Designing a minibinder against Helicobacter GTP cyclohydrolase

The starting design is a 92-residue minibinder that lays a four-stranded sheet across a mostly helical face of its target, GTP cyclohydrolase from Helicobacter. All structures and binding outcomes here are computed, and none has been checked by experiment.

Target sequence: MNKLFLIKITYIKPIEIVEKIRPMHRDYLKEGYKNKLLLLSGPHKEYNNKLGGIIIGKFKDMAQADNFAKNDPFYLNQTATYEIIEFEAVLFDNTLEKLFCNE

Starting binder: MKEEFIGEYDGWPGIKYTVEDVNADDFIEAVKKYYKEAGFELFNAEAEDEPIANAYKVGDKKAKFSVMYKNEEQKKKIKEVAEKAKKEAESR

A model of the two together, with the target as the first chain:
């Protein structure tokens, strides 16, 4: 049974470097969607003078989520740090039920 | 071996090679080897004149190799890296 994970990406390199790698990052994420691992992703607004992104995905366990994150071009090129948090979808909009309720 | 355009930033086009029917772990190790032999440093995002590359497994027999590159000379070398790595990973 797959579990829900939030992956928070925080950029640690200048935005010019981040933007140069972003096409490879987005292409990598497309593979995650194709394999039915990812549900939602995108850049977040500036927070505490930091930029980054959020990924929500379904993985078997923390080890699978960690492996997915560590193959990201941003990670491999030392461009971002990653925080990975398992969570449970307790309340959600009806349109999201099939995504969260193991369907 | 399939080649696809994956976008561009500030005059740096990006391409991806998808390889199938290879040992994926062997392909990735071969990419690392041949990328260095081509004169590039892998995973060095701060290099101003070098391509920036990524490689990962899709499964045991399928892998992908993507690169942001600056010019056609670099693209030619990158294609040769992918071809050499594919050939090496097929022989296993």
């Amino acid at each position: 049974m797959n579990k829900l994970f939030l992956i928070k990406i925080t950029y640690i390199k200048p935005i010019e470097i981040v933007e140069k790698i972003r096409p490879m990052h987005r292409d990598y994420l497309k593979e995650g969607y194709k394999n039915k691992l990812l549900l939602l992703s995108g850049p977040h607004k500036e927070y505490n003078n930091k930029l980054g992104g959020i990924i929500i995905g379904k993985f078997k366990d923390m080890a699978q989520a960690d492996n997915f994150a560590k193959n990201d071009p941003f990670y491999l090129n030392q461009t971002a740090t990653y925080e990975i948090i398992e969570f449970e979808a307790v309340l959600f909009d009806n349109t999201l039920e099939k995504l969260f309720c193991n369907e | 071996m399939k080649e696809e355009f994956i976008g561009e930033y500030d005059g740096w086009p990006g391409i991806k090679y998808t390889v199938e029917d290879v040992n994926a772990d062997d392909f990735i190790e071969a990419v690392k080897k041949y990328y260095k032999e081509a004169g590039f440093e892998l995973f060095n995002a701060e290099a101003e004149d070098e391509p920036i590359a990524n490689a990962y497994k899709v499964g045991d027999k399928k892998a992908k190799f993507s690169v942001m590159y600056k010019n056609e000379e670099q693209k030619k070398k990158i294609k040769e890296v992918a071809e050499k790595a594919k050939k090496e990973a097929e022989s296993r």

The binder's Ile6, Ile52, Ser66 and Met68 gather around the target's Met24, while its Tyr9 and Trp12 lie against the target's Lys20. Farther along the sheet, binder Tyr56 meets target Tyr28 and Asn71, and a binder loop touches target Leu76 and Asn77. Salt bridges join the binder's Lys16, Glu46 and Lys64 to the target's Asp27, Lys13 and Glu31, respectively.

Each variant carries one mutation in the binder and is compared with the current lead, the best design up to that point.

1. In what direction, if any, does Y9I move predicted binding? Sharply downward. Tyr9, on the binder's first strand, rests against the target's Glu19 and Lys20. With isoleucine there, the binder cannot be placed on the target with confidence, so there are no new contacts to read. The broad ring may cover those long side chains in a way that a compact, branched residue cannot. The starting design remains the current lead.

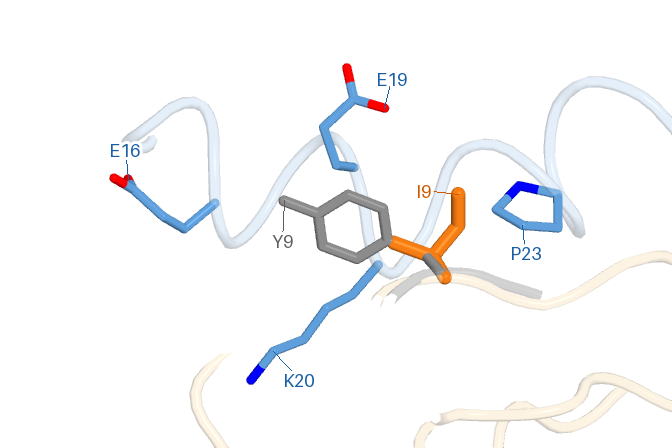
Y9I beside the target's Glu16, Glu19, Lys20 and Pro23, with the old side chain gray, the new one orange and target residues blue. These views use one predicted model apiece and draw its polar contacts as dashes; the text goes by what most predictions agree on, which may be fewer bonds.

2. Does L42S leave predicted affinity unchanged? No, it increases. Neither leucine nor serine at this loop position keeps contact with the target, but the neighbors rearrange. The binder's Asn44 and Ala45 gain backbone hydrogen bonds to the target's Gln78 and Asn77, and Asn44 takes over from Phe43 against target Leu76. A small polar residue may let the loop settle more comfortably. L42S is carried into the current lead.

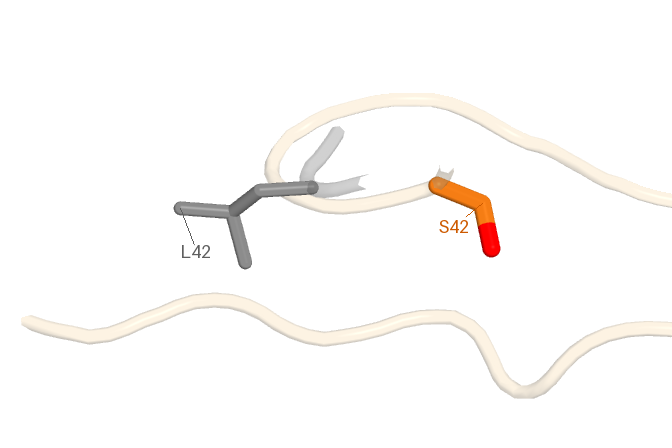
L42S, with no target residue near enough to be drawn.

3. What's the binding verdict on Y9I, now made alongside Ser42? Unfavorable: weaker predicted binding. This time the complex can be read, and Ile9 touches the target's Glu19 and Lys20, as tyrosine does, along with Pro23. Touching the same residues is evidently not enough. Both comparisons suggest that the flat aromatic surface suits this spot better, and Tyr9 stays.

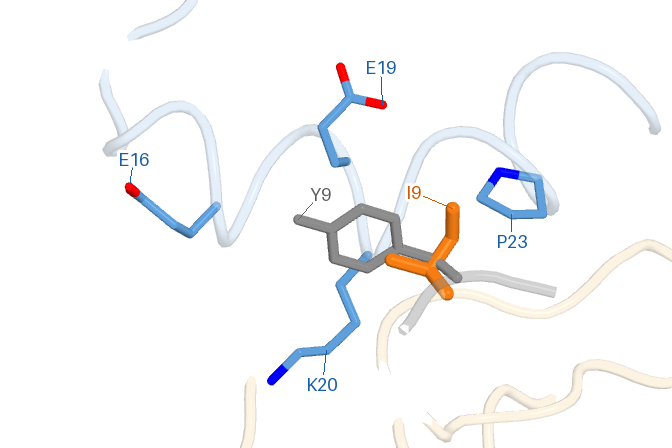
Y9I in the Ser42 design, near the target's Glu16, Glu19, Lys20 and Pro23.

4. Does the Y56R variant gain or lose affinity relative to the current lead? It is predicted to gain. On the third strand, arginine keeps tyrosine's contacts with the target's Tyr28 and Asn71 and adds a salt bridge to Glu31. The binder's Lys16 also reaches Glu31, and its Ala53 backbone now hydrogen-bonds to target Asn77. Arginine probably works because it is long enough to pack and ends in a positive charge beside an acid. Y56R joins the current lead.

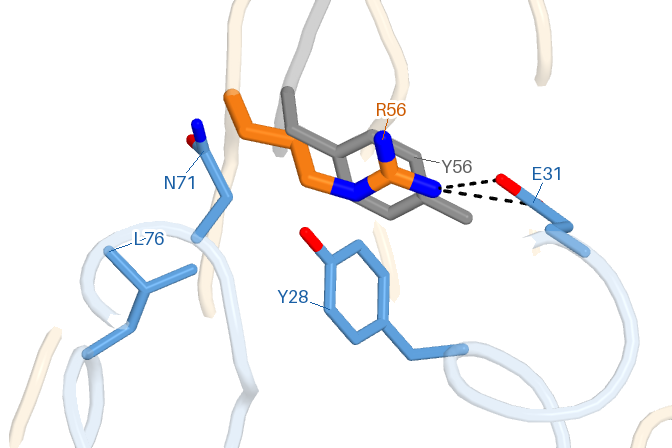
Y56R among the target's Tyr28, Glu31, Asn71 and Leu76.

5. Which way, if at all, does R56V shift modelled binding? Downward. Valine still touches the target's Asn71, but it falls short of Tyr28 and has no charge to offer Glu31. The binder's Ala53 also loses its hydrogen bond to target Asn77. A short hydrophobic side chain seems unable to do either of arginine's jobs, so Arg56 is kept.

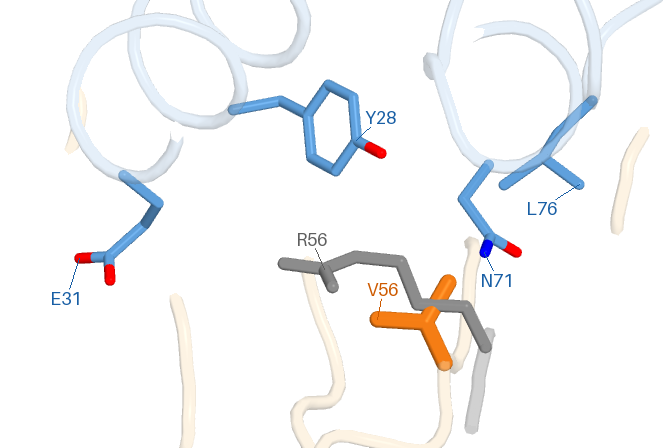
R56V near the target's Tyr28, Glu31, Asn71 and Leu76.

6. Does I52L leave the binder's affinity intact? Yes, predicted affinity is about the same. Ile52, on the third strand, sits against the target's Lys20 and Ile21, whereas leucine holds only the Lys20 contact. The two side chains have equal size and similar hydrophobicity, which may be why the different branching is tolerated. With nothing gained, the current lead keeps isoleucine.

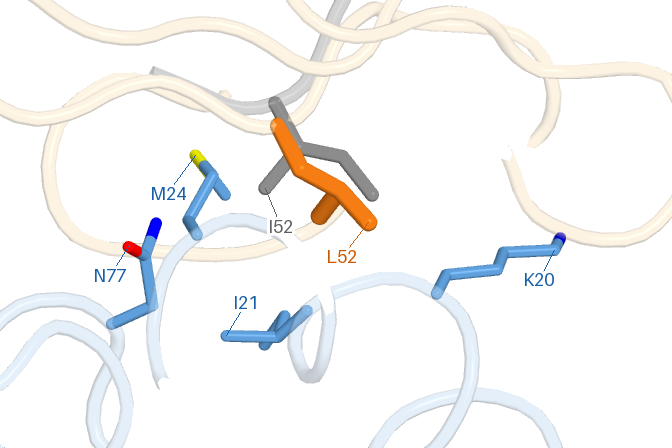
I52L beside the target's Lys20, Ile21, Met24 and Asn77.

7. What's the verdict on K16E? Strongly unfavorable: much weaker predicted binding. Lys16, on the second strand, forms salt bridges with the target's Asp27 and Glu31. Glutamate removes both and sets a negative charge close to Asp27, while the binder's Lys64 stops lying against Glu31. Repulsion from this acidic patch is a likely cause, and the mutation is dropped.

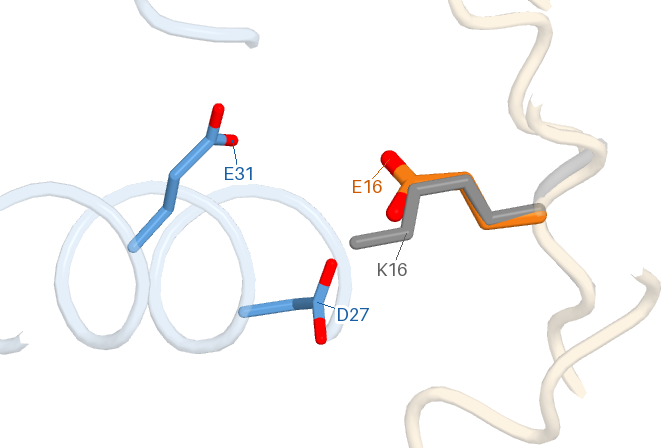
K16E facing the target's Asp27 and Glu31.

8. Does the E41D variant gain or lose affinity? It gains, according to the prediction. This loop residue has no lasting contact with the target in either form, and its charge is unchanged. Nearby, the binder's Asn44 now touches and hydrogen-bonds to target Asn77, while the backbone bonds from Asn44 and Ala45 disappear. Binder Arg56 also reaches target Leu76. The shorter acid may adjust the loop, although this exchange of contacts does not clearly explain the gain. E41D is carried forward.

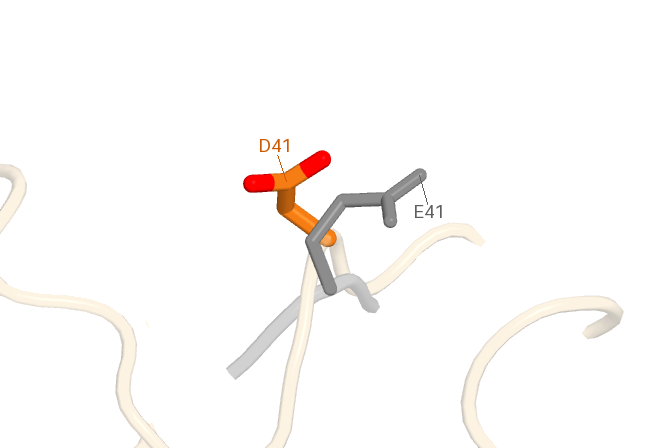
E41D, with no target residue close enough to appear.

9. In what direction, if any, does N54W move predicted binding? Steeply downward. Asn54, on the third strand, lies against the target's Leu76 and hydrogen-bonds to Asn77. The tryptophan variant yields no trustworthy placement of the binder. Its large ring probably crowds a site that suits a small polar amide, and it is unlikely to reproduce the hydrogen bond. The current lead retains Asn54.

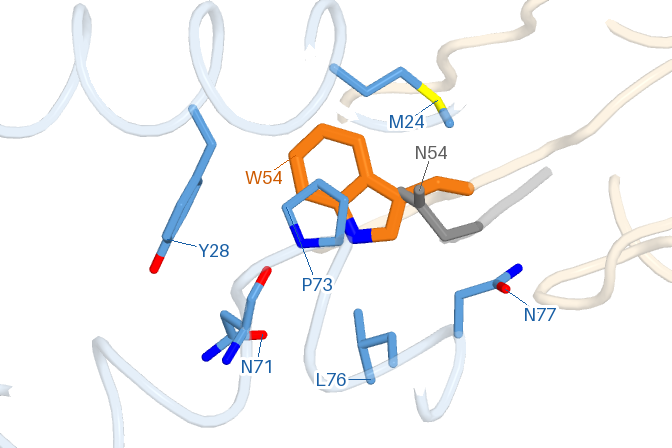
N54W among the target's Met24, Tyr28, Asn71, Pro73, Leu76 and Asn77.

10. Does R56S preserve affinity? No, modelled affinity drops a long way. In the current lead, Arg56 touches the target's Tyr28, Asn71 and Leu76 and pairs with Glu31. Serine only grazes Asn71. Together with the tyrosine and valine results, this suggests that the position needs reach and does best when it also carries a positive charge. Arginine stays.

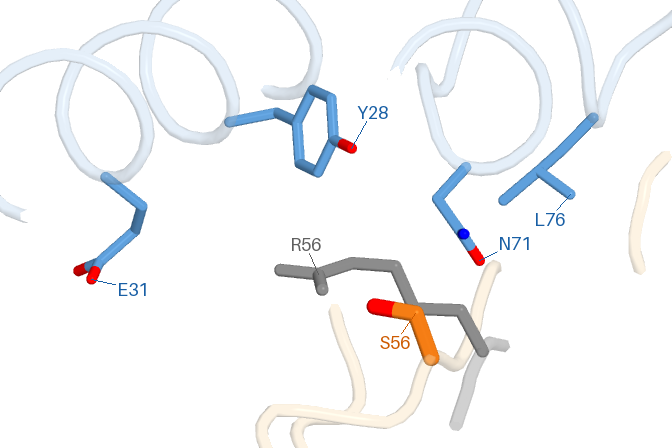
R56S near the target's Tyr28, Glu31, Asn71 and Leu76.

11. How does W12V come out for binding? Unfavorably: it is predicted to bind more weakly. Trp12, on the second strand, leans on the target's Lys20, and valine makes no consistent contact. An indole ring can cover the hydrocarbon stretch of a lysine, and valine is probably too short to do so. The current lead is unchanged.

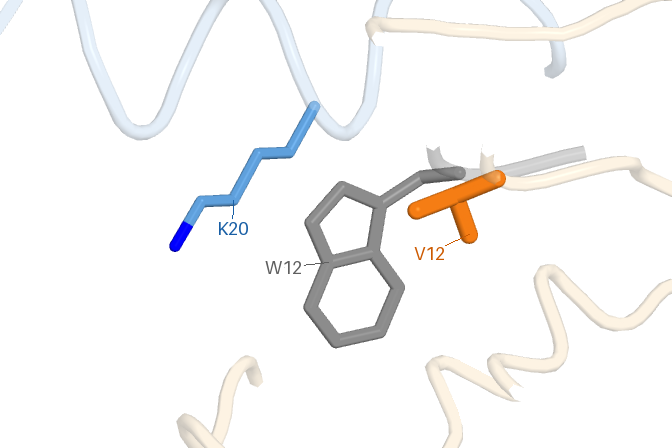
W12V next to the target's Lys20.

12. Does the M68F variant gain or lose affinity against the current lead? It loses heavily in the prediction. Met68, on the fourth strand, fits against the target's Lys20, Pro23 and Met24. With phenylalanine, the position of the whole binder becomes uncertain. Both residues are hydrophobic, so shape is the likely problem: methionine can bend along a helix surface where a rigid ring may not fit. Met68 is kept.

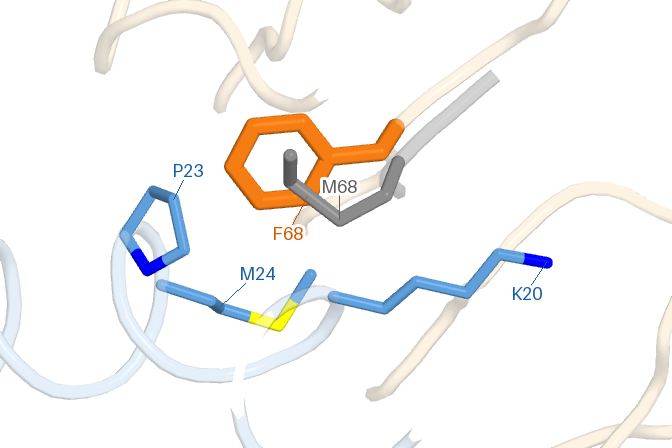
M68F beside the target's Lys20, Pro23 and Met24.

13. Where does I6D take predicted binding? Far downward. Ile6, on the first strand, contacts the target's Met24 and Asp27, and aspartate holds neither. The binder shifts, with its Tyr9 and Trp12 leaving target Lys20 and its Asp10 finding salt bridges to target Arg26 and Lys30. Those new pairs do not make up the loss. An acid is probably unwelcome between a methionine and another acid, and the mutation is set aside.

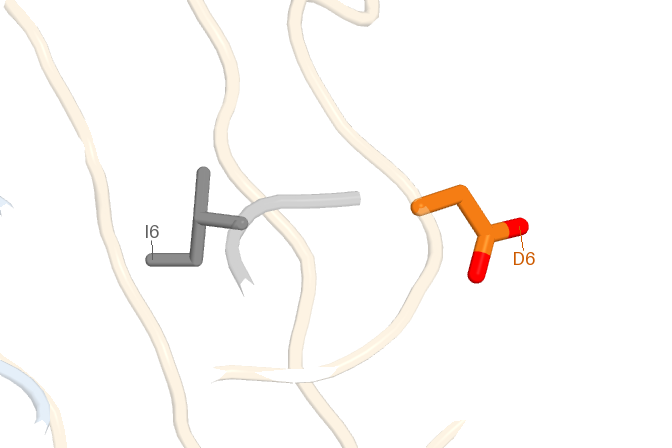
I6D, with the old binder laid onto the new pose and no target residue near enough to be drawn.

14. Does E46D leave affinity intact? Yes, the prediction shows little difference. In the binder's loop, aspartate keeps glutamate's salt bridge to the target's Lys13 and its contact with Ile17, though it lies less closely along Lys13. The charge seems to matter more than the length. The contacts that appeared with E41D also vanish here without evident cost, which cautions against crediting them for that gain. Glu46 remains in the current lead.

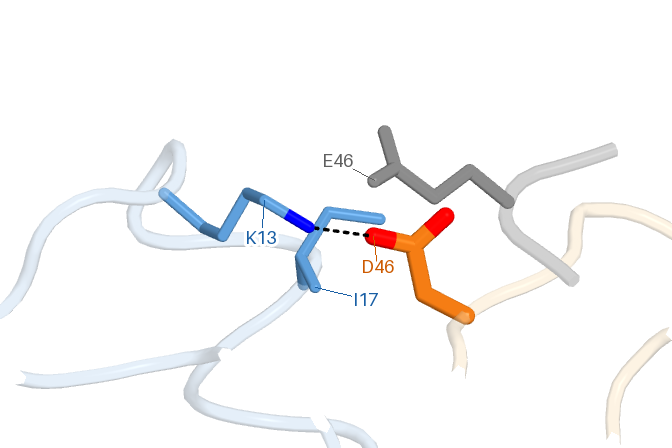
E46D beside the target's Lys13 and Ile17.

15. What's the binding verdict on A53L? Very unfavorable: far weaker computed binding. Ala53, on the third strand, meets the target through a backbone hydrogen bond to Asn77, and leucine keeps that bond. Neighboring contacts shift, but they do not account for so large a drop. The bulkier side chain may disturb the binder's own packing. Alanine is retained.

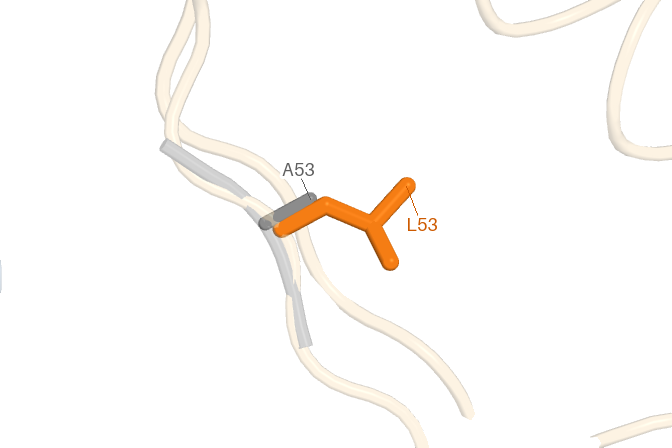
A53L, with no target residue lying close enough to be shown.

16. Does the I6Y variant gain or lose affinity? It is predicted to lose. Tyrosine keeps isoleucine's contacts with the target's Met24 and Asp27 and adds Pro23, so the wider contact brings no benefit. It costs less than aspartate does, perhaps because it preserves some hydrophobic packing. The site appears to prefer a compact nonpolar side chain, and Ile6 stays.

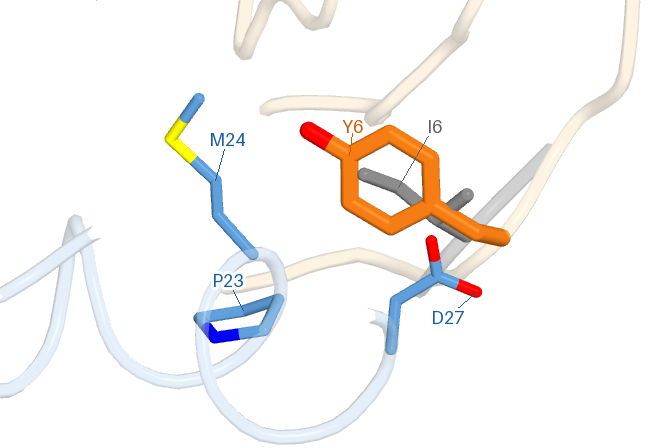
I6Y against the target's Pro23, Met24 and Asp27.

17. In what direction, if any, does E46V move modelled binding? Downward. Valine still touches the target's Ile17 but gives up both the contact and the salt bridge with Lys13. A new backbone hydrogen bond from binder Glu48 to target Lys20 does not compensate. Since aspartate is tolerated here, the missing negative charge is the likely cause. The current lead keeps Glu46.

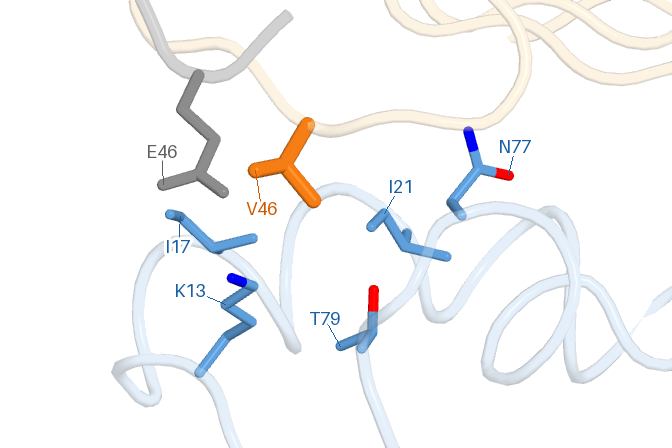
E46V near the target's Lys13, Ile17, Ile21, Asn77 and Thr79, with the old binder laid onto the new pose.

18. Is affinity intact after K16S? Yes, it is predicted to be about the same. Serine loses lysine's salt bridges to the target's Asp27 and Glu31 and makes no regular contact of its own. However, the binder's Lys64 picks up a bridge to Asp27, which may cover the loss. This suggests that the damage from glutamate at this position comes mainly from repulsion. The current lead holds on to Lys16.

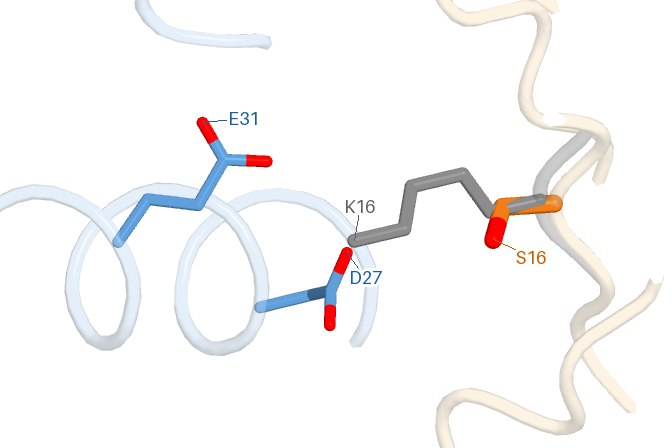
K16S opposite the target's Asp27 and Glu31.

19. What's the verdict on I52V? Unfavorable: weaker predicted binding. Valine touches the target's Lys20 and Ile21 just as isoleucine does, so those contacts alone do not explain the result. Valine is one carbon smaller, whereas the tolerated leucine matches isoleucine in size. The position therefore seems to need enough hydrophobic volume to fill the space, and Ile52 is kept.

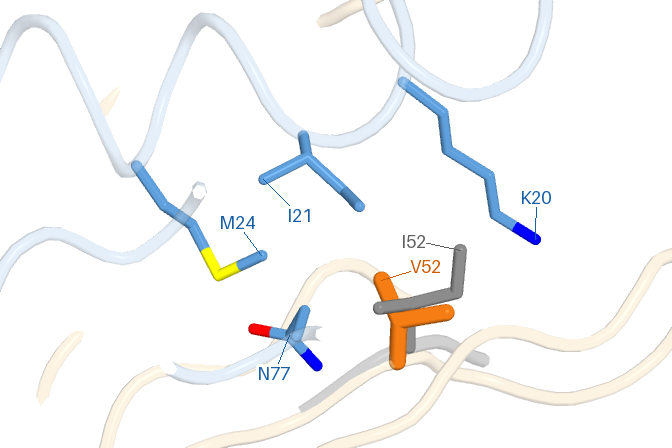
I52V beside the target's Lys20, Ile21, Met24 and Asn77.

The best design overall combines E41D, L42S and Y56R. It is predicted to bind far better than the starting design, and its interface is modelled with confidence.

Final binder: MKEEFIGEYDGWPGIKYTVEDVNADDFIEAVKKYYKEAGFDSFNAEAEDEPIANARKVGDKKAKFSVMYKNEEQKKKIKEVAEKAKKEAESR

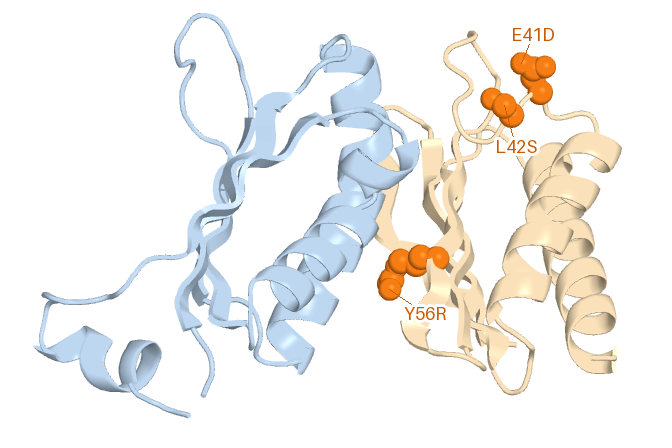
The whole final complex, with the target pale blue, the binder pale orange and the side chains that differ from the start shown as orange spheres.

Against the target's Lys20, Ile21, Pro23 and Met24, the predictions favor closely fitted nonpolar and aromatic side chains. In the binder, that means a compact isoleucine at 6, aromatic rings at 9 and 12, isoleucine or leucine at 52 and a flexible methionine at 68.

Around this patch, they favor complementary charges. Binder position 56 does best with arginine, which reaches the target's Tyr28, Asn71 and Leu76 while pairing with Glu31. Position 46 needs an acid for the target's Lys13, and position 16 accepts lysine or serine. Near the target's Asn77, the predictions prefer a small Ala53 and a hydrogen-bonding Asn54, with Asp41 and Ser42 apparently helping indirectly through the binder's loop.

The changes to avoid, by these predictions, are acids at binder positions 6 and 16 near the target's Asp27, bulkier residues at 6, 53, 54 and 68, and smaller ones at 9, 12, 52 and 56.